# An Antibody Interface on a Thermonuclease Family Protein

## The starting design

The target is a thermonuclease family protein from a Solirubrobacterales bacterium; nucleases of this family cut nucleic acids. The binder is an antibody Fv, with a heavy chain (HC) and a light chain (LC), each numbered sequentially from its first residue.

Target sequence: MAKVDRVVDGDTAKVFVNGQDEYVRYIGIDTPESVKEGAPVECYGKEASRYNEQLLARNPQVRLVFDREKRDQYGRLLAYVYSGPILLQSELLRGGYATTLEIPPNTSKADQFAELESEAREAGRGLWSAC

Starting design: VH: QVQLQESGPGLVAPSQSLSITCTVSGFSETFLIDNWVRQPPGKGLEWLGMIRDDGNTYYNSALKSRLSISKDNSKSQVFLKMNSLHTDDTARYYCARTTPKGKAYWGQGTTVTVSS VL: DIVLTQSPASLSASVGETVTITCRASGNIIQRLAWYQQKQGKSPQLLVYYTSRLADGVPSRFSGSGSGTQYSLKINSLQPDDFGSYYCQHSGPPPTFGGGTKLEIK

In silico complex, binder last:
């Protein structure tokens, strides 16, 4: 459905979809800032960005699943991003590369994501031990 | 460091046009909204319009017929044009840049007086 | 366009008090609401975005809440630096500002 052109950071990617370039913001998660533009790179931000790249490297074709709001005020697509059976948000949370960020009305997976974040925190994964 | 600075005409006659330039420094160009906001003396903030990274513009519905917003990314400039000025358009005019990570950067504003 | 009605228009309070400012929207704005503080002679500064998220450097005594058409900003334990004007803003499209609330020393 969409071809990933590049990762922007741990929760954002540039894709080609329906004949157009688009930016996709991953619903329900927040990764540390990895881009050095007017602000310092946050702890574990580069790690999250690299992991997002690794998740997509084998299959840059992704399926975008929308929630209630399709776009944010910046014009980015808001989606759950699947690479085959893998939901990227779940893997980023499970590995300790992201925290949850629930912004209504796009909260369909909020409980699932909270559980994954709690699991990663209790196990001391990624940012939960390194930061 | 991020800085926005408005440059405008100061005094303009009624029925003429207003042009204001916002010059932005210290930024990268990702996921940004550039806003124009005005504040008449002793009054509240009034949003005028915005331009996104993709070039799409949005305007205050009451003022839309008189407003034009554009940008020149090569010069890091955002432009506001307002036609058919009235004395009620006297205000301090601000440009402001917002990001999805909860950052908002405002210029110090430029005063425009519309008077004969 | 969404009309935002702030209440009260002005408010007098003493240092150490807790105050609440409300913002009512003419339609559901799905928690796309921000709060700005403006001190006299200064540009506005962002306090809260997405209803309840504090902007960087904003003290935790500020808090935002709300849903649907009803939103509020709460300031616990007022400090001298908190006096000034407060504006709610719907982030759009298109964005709109509330009429403002002036918070003055009692």
């Amino acid at each position: 459905m969409a071809k990933v052109d590049r990762v922007v950071d741990g929760d954002t990617a540039k894709v080609f979809v329906n004949g157009q370039d688009e930016y996709v913001r991953y619903i329900g998660i927040d990764t540390p800032e990895s881009v050095k533009e007017g602000a310092p790179v946050e702890c574990y931000g580069k790690e999250a960005s690299r992991y997002n790249e690794q998740l997509l490297a084998r299959n840059p074709q992704v399926r975008l699943v929308f929630d209630r709001e399709k776009r944010d005020q910046y014009g980015r697509l808001l989606a759950y991003v699947y690479s085959g059976p893998i939901l990227l948000q779940s893997e980023l949370l499970r590995g300790g590369y992201a925290t949850t960020l629930e912004i209504p009305p796009n909260t369909s997976k909020a409980d699932q994501f909270a559980e994954l974040e709690s699991e990663a925190r209790e196990a001391g994964r990624g940012l939960w031990s390194a930061c | 460091q991020v800085q926005l600075q408005e440059s405008g005409p100061g005094l303009v006659a009624p029925s003429q046009s207003l042009s204001i330039t916002c010059t932005v420094s210290g930024f990268s160009e990702t996921f940004l909204i550039d806003n124009w906001v005005r504040q008449p003396p002793g009054k509240g903030l009034e949003w005028l319009g915005m331009i996104r990274d993709d070039g799409n513009t949005y305007y205050n519905s009451a003022l839309k017929s008189r407003l034009s917003i554009s940008k020149d990314n090569s010069k890091s400039q955002v432009f506001l044009k307002m036609n058919s000025l009235h004395t009620d358009d006297t205000a301090r005019y601000y440009c402001a840049r917002t990001t999805p990570k909860g950052k908002a950067y405002w210029g110090q504003g430029t005063t425009v007086t519309v008077s004969s | 366009d969404i009309v935002l009605t702030q209440s009260p228009a002005s408010l007098s309070a003493s240092v150490g008090e807790t105050v609440t400012i409300t913002c009512r929207a003419s339609g559901n704005i799905i928690q796309r609401l921000a709060w700005y503080q403006q001190k006299q002679g200064k540009s506005p500064q962002l306090l809260v975005y997405y209803t309840s998220r504090l902007a960087d450097g904003v003290p935790s005594r500020f808090s935002g809440s709300g849903s649907g058409t009803q939103y509020s900003l709460k300031i616990n334990s007022l400090q001298p630096d908190d006096f000034g004007s407060y504006y709610c803003q719907h982030s759009g499209p298109p964005p709109t500002f509330g009429g403002g609330t002036k918070l003055e020393i009692k």

Everything below is computed, not measured: a model predicted each interface and scored the change in binding from it. Whether any of these designs binds in reality is unknown.

In the modelled complex, the heavy chain covered most of the site. HC Phe31 lay against the target's Val8, Thr12, Tyr23 and Arg76, while HC Ile33, Arg52 and Pro100 gathered around its Tyr74. HC Thr99 gave Tyr74 a backbone hydrogen bond, and HC Lys101 formed salt bridges with Asp11 and Asp30. The light chain held the target's Glu69 and the loop from Leu101 to Pro105. This design was the first template; each mutant was compared with the template of its moment and replaced it only if predicted to bind better.

## The Tyr74 patch and the light-chain edge

The first mutant combined HC Phe31 to Leu, HC Ile33 to Gly and LC Tyr50 to Phe. Phe31 filled the area around Val8 and Tyr23, Ile33 rested on Gln73 and Tyr74, and LC Tyr50 covered Ile103. Predicted engagement of the target by this variant waned severely, and the model found no placement it could trust. A likely reason is lost nonpolar surface, since leucine is smaller than phenylalanine and glycine has no side chain. The template stayed.

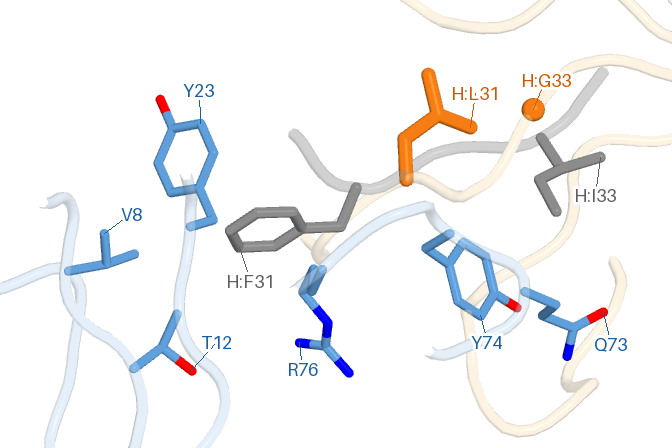
HC Phe31 to Leu and HC Ile33 to Gly, laid onto the template's pose near target Val8, Tyr23 and Tyr74, with the old side chains gray, the new ones orange and the target's residues blue. Here and below, any dashes link polar atoms that lie close in one sampled model; a bond that most other predictions lack is treated as absent in the text.

The second mutant carried HC Arg52 to Lys and LC Gln31 to Met. Arg52 lay against Tyr74, and LC Gln31 against Pro104. Relative to the template, the pair was predicted to make a far poorer binder, with no reliable arrangement at the interface. Lysine keeps the positive charge but lacks arginine's broad, flat end, which may matter beside an aromatic ring. The template was unchanged.

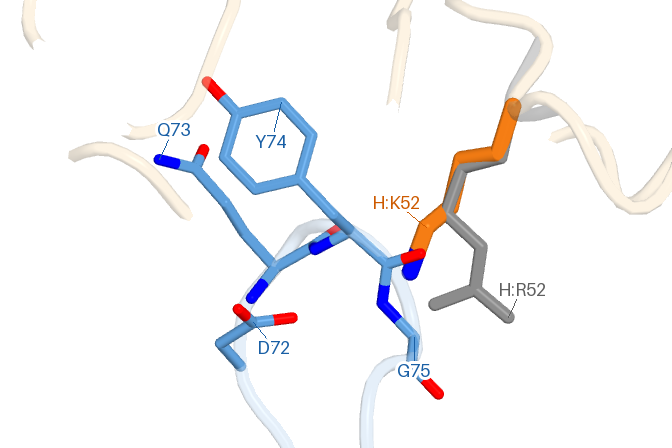
HC Arg52 to Lys, laid onto the template's pose beside target Gln73 and Tyr74.

Next came HC Pro100 to Arg, LC Ile30 to Tyr and LC Arg32 to Ala. Pro100 touched Tyr74 and Arg76, LC Ile30 touched Glu69 and Pro105, and the LC Arg32 side chain hydrogen-bonded to the backbone of Arg71. The triple variant was judged likely to bind the target far less avidly than the template, again without a dependable pose. The loss of proline's compact, rigid ring may have contributed, though three swaps together cannot be separated. The template held.

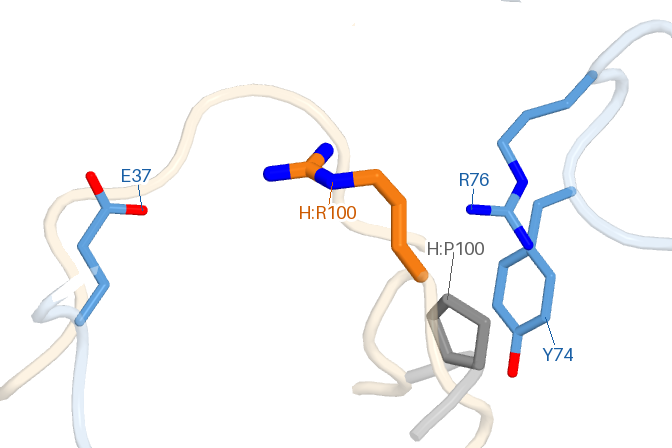
HC Pro100 to Arg, laid onto the template's pose near target Tyr74 and Arg76.

The fourth mutant joined HC Ile33 to Tyr, HC Arg52 to Ala and LC Ile30 to Thr, at three positions already described. As for this combination, the binder was predicted to end up binding much worse, its contacts unresolved. Alanine removes both the length and the charge of Arg52, a plausible part of the loss. The starting design remained the template.

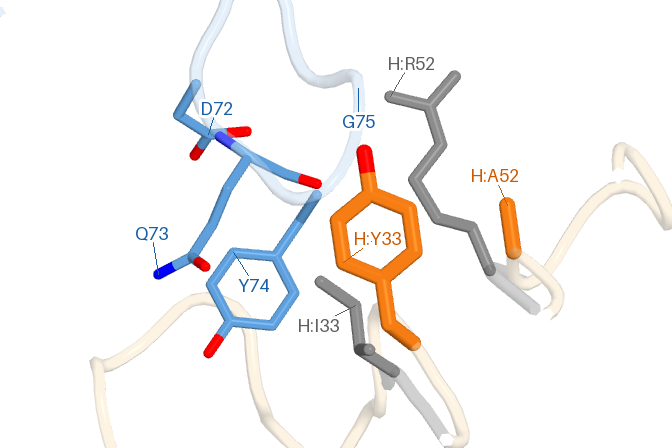
HC Ile33 to Tyr and HC Arg52 to Ala, laid onto the template's pose near target Gln73 and Tyr74.

## The first heavy-chain loop and its surroundings

Two residues without steady target contacts were changed next: HC Thr30 to Leu, in CDR1, and HC Asp53 to Ser, in CDR2. Predicted engagement of the target by the double variant intensified. Leu30 now packed against Val8 and Tyr23, while Ser53 still made no steady contact and HC Ser28 lost its packing on Glu37. Greasy leucine suits the nonpolar surface there, which probably helped, although Ser53 was never tested apart from it. This mutant became the template.

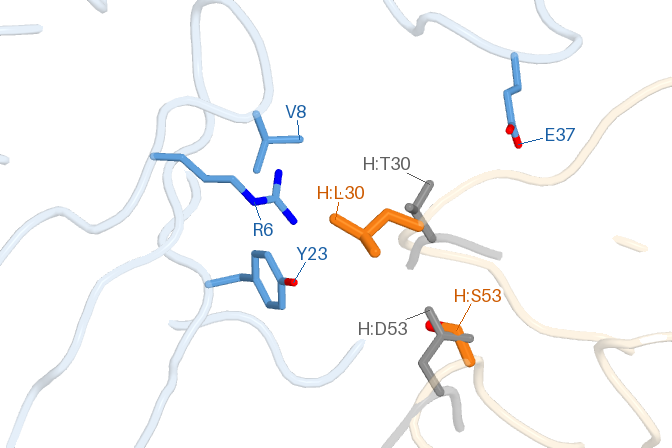
HC Thr30 to Leu and HC Asp53 to Ser, with target Val8, Tyr23 and Glu37 drawn.

To the new template were added HC Leu32 to Tyr and HC Gly102 to Gln. Leu32 only grazed Tyr74, and Gly102 had no steady contact. Relative to the template, these swaps were predicted to make a much poorer binder, and the interface could not be placed with confidence. The earlier contacts do not explain so large a loss; the extra bulk at a former glycine is one possibility. The template was kept.

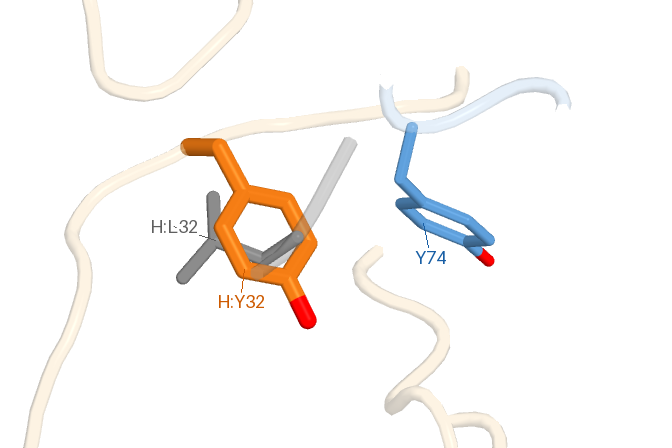
HC Leu32 to Tyr, laid onto the template's pose beside target Tyr74.

The following mutant held HC Ser28 to Thr, HC Thr98 to Ile and LC Gln31 to Ile. Ser28 sat at the fringe of Glu37, Thr98 lightly met Tyr74, and LC Gln31 lay on Pro104. The variant was predicted likely to bind the target more avidly than the template. Thr28 hydrogen-bonded to Glu37 and packed on it, Ile98 made only slight contact with Gln73 and Tyr74, and LC Ile31 stayed on Pro104. LC Arg32 gained a hydrogen bond to the backbone of Pro104, LC Ile30 gave up Pro105, and HC Lys101 no longer crowded the like-charged Arg25. Nonpolar isoleucine suits a proline surface, but the credit is shared among three swaps. This mutant became the template.

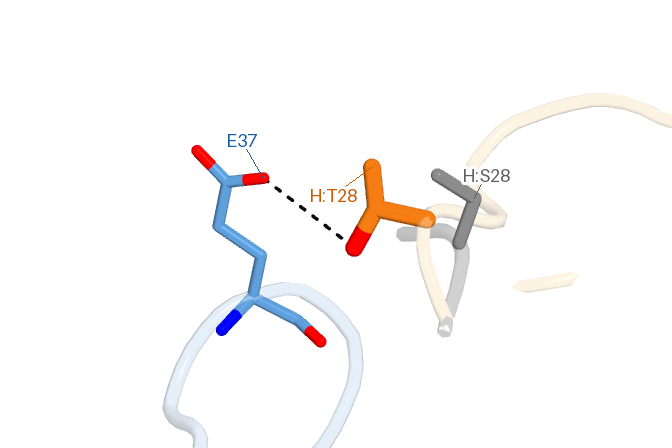
HC Ser28 to Thr beside target Glu37.

## The third heavy-chain loop and its neighbors

HC Pro100 to Gly and HC Lys101 to His were then paired. Pro100 still covered Tyr74 and Arg76; Lys101 now bridged to Asp11, Asp30 and Glu33 and hydrogen-bonded to the backbone of Thr31. As for this pair, the binder was predicted to end up binding far worse, with no trustworthy pose. Histidine is mostly uncharged near neutral pH, so it probably answers that acidic cluster poorly. The template stayed.

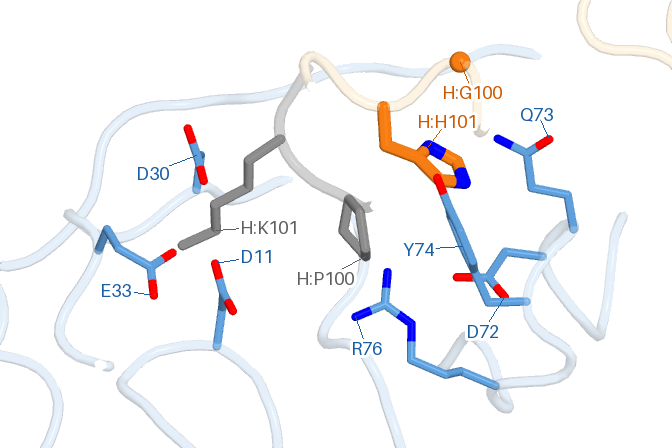
HC Pro100 to Gly and HC Lys101 to His, laid onto the template's pose near target Asp11, Asp30, Glu33 and Tyr74.

Another mutant brought together HC Leu32 to Gly, HC Arg52 to Asn and HC Pro100 to Tyr. Leu32 still brushed Tyr74, Pro100 was as before, and Arg52 now added a side-chain hydrogen bond to the backbone of Gln73. Predicted engagement of the target by the triple variant waned drastically, and its contacts were left undefined. Asparagine is shorter than arginine and uncharged, which may have cost the Gln73 and Tyr74 contacts. The template did not change.

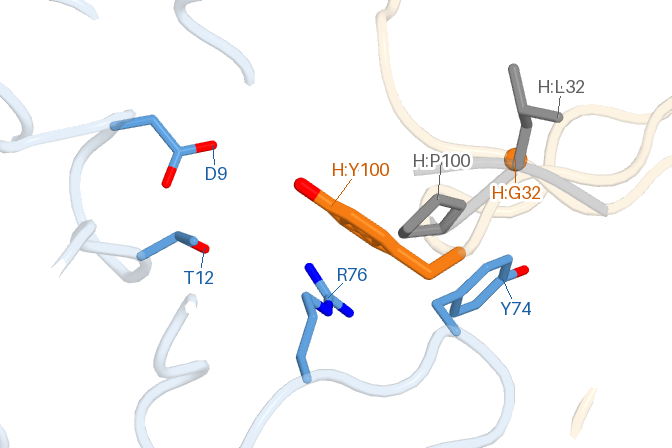
HC Leu32 to Gly and HC Pro100 to Tyr, laid onto the template's pose near target Thr12, Tyr74 and Arg76.

HC Leu32 to Ile, HC Thr99 to Tyr and LC Tyr50 to Ile followed. Thr99 held Tyr74 through its backbone, and LC Tyr50 packed on Ile103. Relative to the template, the trio was predicted to make a poorer binder. Tyr99 kept the backbone hydrogen bond and Ile32 its light touch on Tyr74, but LC Ile50 hardly reached Ile103. HC Phe27 and Glu29 gained contacts with Lys36, including a salt bridge from Glu29, without offsetting the loss. Isoleucine lacks tyrosine's ring, which may explain the weaker light-chain contact. The template remained.

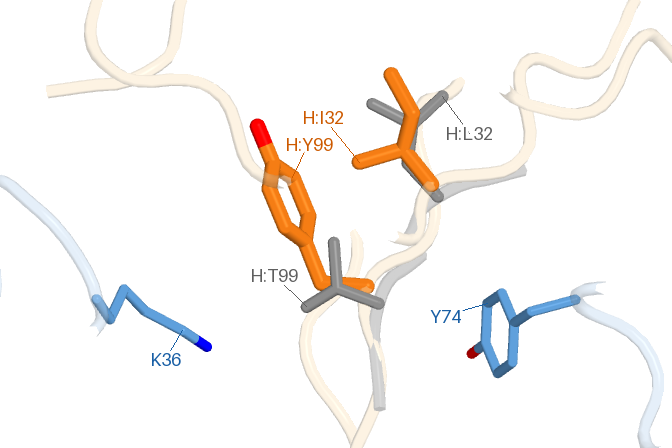
HC Leu32 to Ile and HC Thr99 to Tyr, with target Lys36 and Tyr74 drawn.

The next mutant contained HC Gly26 to Ala, HC Pro100 to Gly and LC Ile31 to Lys. Gly26 skimmed Gly38, Pro100 covered Tyr74 and Arg76, and LC Ile31 packed on Pro104. This variant was judged likely to bind the target far less avidly than the template, and no firm interface emerged. Charged lysine is a poor replacement for isoleucine against proline, though the other swaps may have mattered as much. The template carried on.

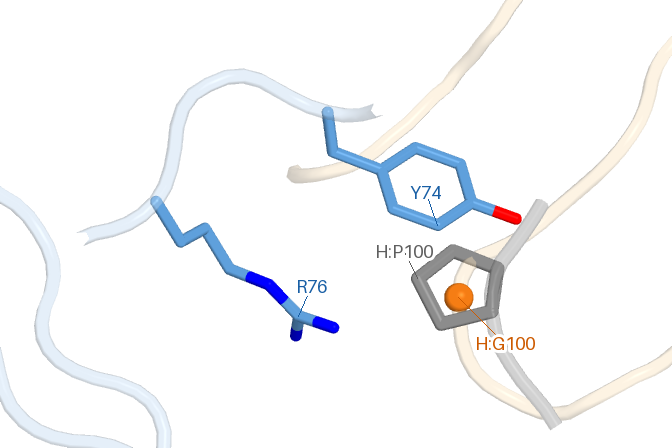
HC Pro100 to Gly beside target Tyr74 and Arg76.

## Polar and charged contacts around the rim

HC Thr28 to Val, HC Leu30 to Tyr and LC Ser91 to Tyr were tried together. Thr28 bonded to Glu37, Leu30 packed on Val8 and Tyr23, and LC Ser91 lightly met Gln73. As for this trio, the binder was predicted to end up binding much worse, in no settled pose. Valine has threonine's shape but no hydroxyl, so the side-chain hydrogen bond to Glu37 could not survive. The template was retained.

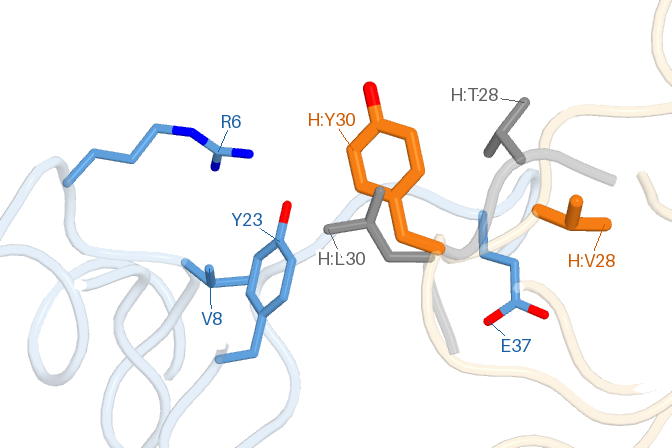
HC Thr28 to Val and HC Leu30 to Tyr near target Val8, Tyr23 and Glu37.

Then came HC Arg52 to Asp, HC Ile98 to Val and HC Lys103 to Asn. Arg52 served Gln73 and Tyr74, Ile98 made slight contact with the same two residues, and Lys103 just reached Glu33 and Ala39. Predicted engagement of the target by this variant waned sharply, with the binding mode unresolved. Aspartate is shorter than arginine and reverses its charge, a likely handicap here. The template was untouched.

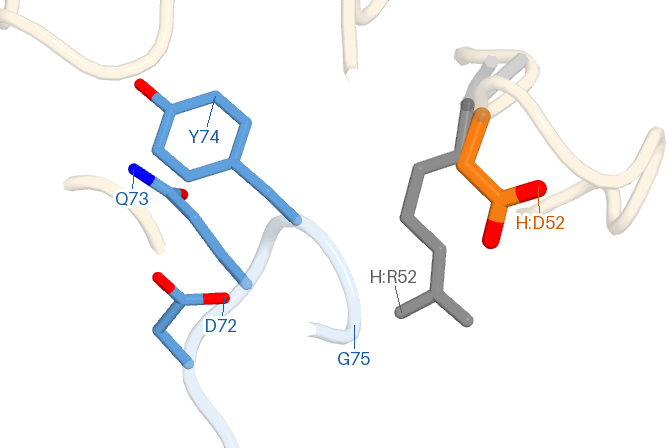
HC Arg52 to Asp near target Asp72, Gln73 and Tyr74.

A mutant with HC Lys101 to Arg, LC Arg32 to Glu and LC Gly92 to Tyr was next. Lys101 held the acidic cluster, LC Arg32 bridged to Glu69 and hydrogen-bonded to the backbone of Pro104, and LC Gly92 touched nothing steadily. Relative to the template, the three swaps were predicted to make a roughly equivalent binder. Arg101 kept the salt bridges and added Asp9. LC Glu32 lost its predecessor's bonds, while LC Tyr92 gained contacts with Glu69, Arg71, Asp72 and Gln73, and LC Ile30 and Ile31 shifted from Pro104 toward Glu69. Gains and losses probably balanced. With no predicted advantage, the mutant was not carried forward.

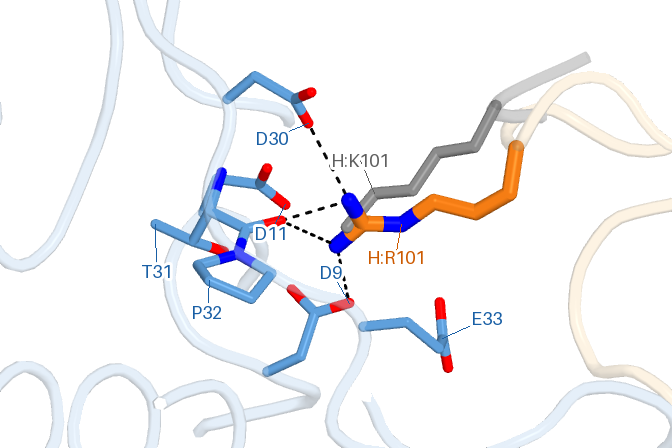
HC Lys101 to Arg among target Asp9, Asp11, Asp30 and Glu33.

## Heavy-chain residues beside Tyr74 and Glu33

HC Leu32 to Pro, HC Ile98 to Ala and HC Pro100 to Asp were combined next. The first two residues made light contact with Tyr74, and Pro100 packed on it. The variant was predicted likely to bind the target far less avidly than the template, and its pose was not credible. Less nonpolar surface around Tyr74 is a reasonable suspect. The template stood.

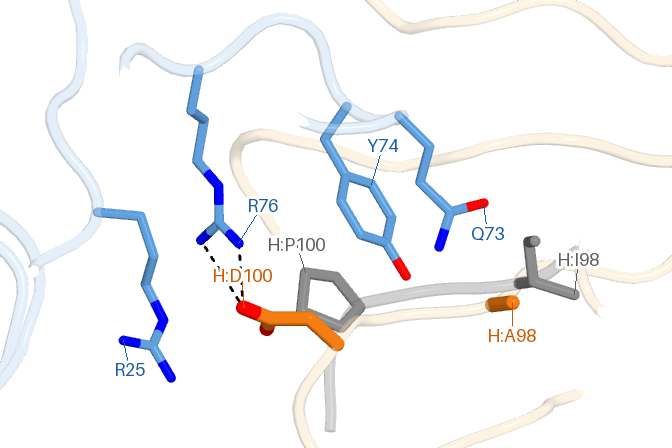
HC Ile98 to Ala and HC Pro100 to Asp near target Gln73, Tyr74 and Arg76.

The last mutant joined HC Leu32 to Tyr, HC Lys103 to Arg and LC Thr51 to Ala. Leu32 and Lys103 were peripheral, and LC Thr51 had no steady contact. As for this set, the binder was predicted to end up binding better. Yet Tyr32 still only brushed Tyr74, Arg103 only brushed Glu33, and LC Ala51 touched nothing steadily, so the contacts do not explain the gain. This mutant became the template.

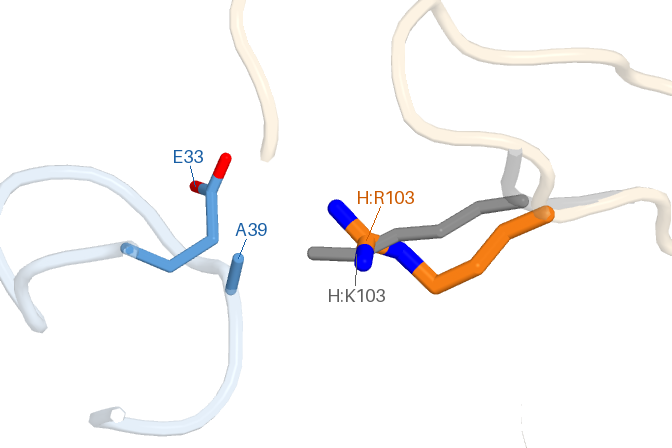
HC Lys103 to Arg beside target Glu33 and Ala39.

## The final design

The last template was the best design overall, predicted to bind far better than the starting one.

Final design: VH: QVQLQESGPGLVAPSQSLSITCTVSGFTELFYIDNWVRQPPGKGLEWLGMIRSDGNTYYNSALKSRLSISKDNSKSQVFLKMNSLHTDDTARYYCARITPKGRAYWGQGTTVTVSS VL: DIVLTQSPASLSASVGETVTITCRASGNIIIRLAWYQQKQGKSPQLLVYYASRLADGVPSRFSGSGSGTQYSLKINSLQPDDFGSYYCQHSGPPPTFGGGTKLEIK

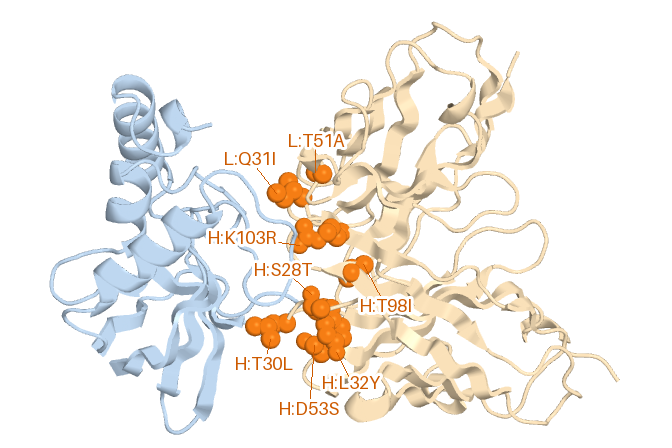
The whole final complex, with the target pale blue, the binder pale orange and the side chains that differ from the start shown as orange spheres.

## What this target wants from a binder

The predictions favor a heavy chain built around the target's Tyr74. HC Pro100 is best left alone: arginine, glycine, tyrosine and aspartate all accompanied large losses. The same holds for HC Arg52, where lysine, alanine, asparagine and aspartate fared no better. Each of those mutants carried other swaps, so the pattern is suggestive, not proven. HC Ile33 and Phe31 also appear worth keeping as nonpolar cover. Beside them, position 30 favors leucine against Val8 and Tyr23, and threonine at 28 can bond to Glu37.

The acidic patch of Asp30 and Glu33 calls for a positive charge at HC 101. Lysine serves, arginine looked tolerable, and histidine came with a steep loss. HC Tyr32 appeared in both a much weaker mutant and a better one, so its partners and background matter.

On the light chain, the predictions favor isoleucine at 30 and 31 against Pro104, and tyrosine at 50 against Ile103. LC Arg32 makes useful bonds but may be replaceable if a neighbor such as Tyr92 takes over Glu69. The main things to avoid are trimming the nonpolar core, removing charge opposite the acids, and changing several contact residues at once, which hides the cause of any loss.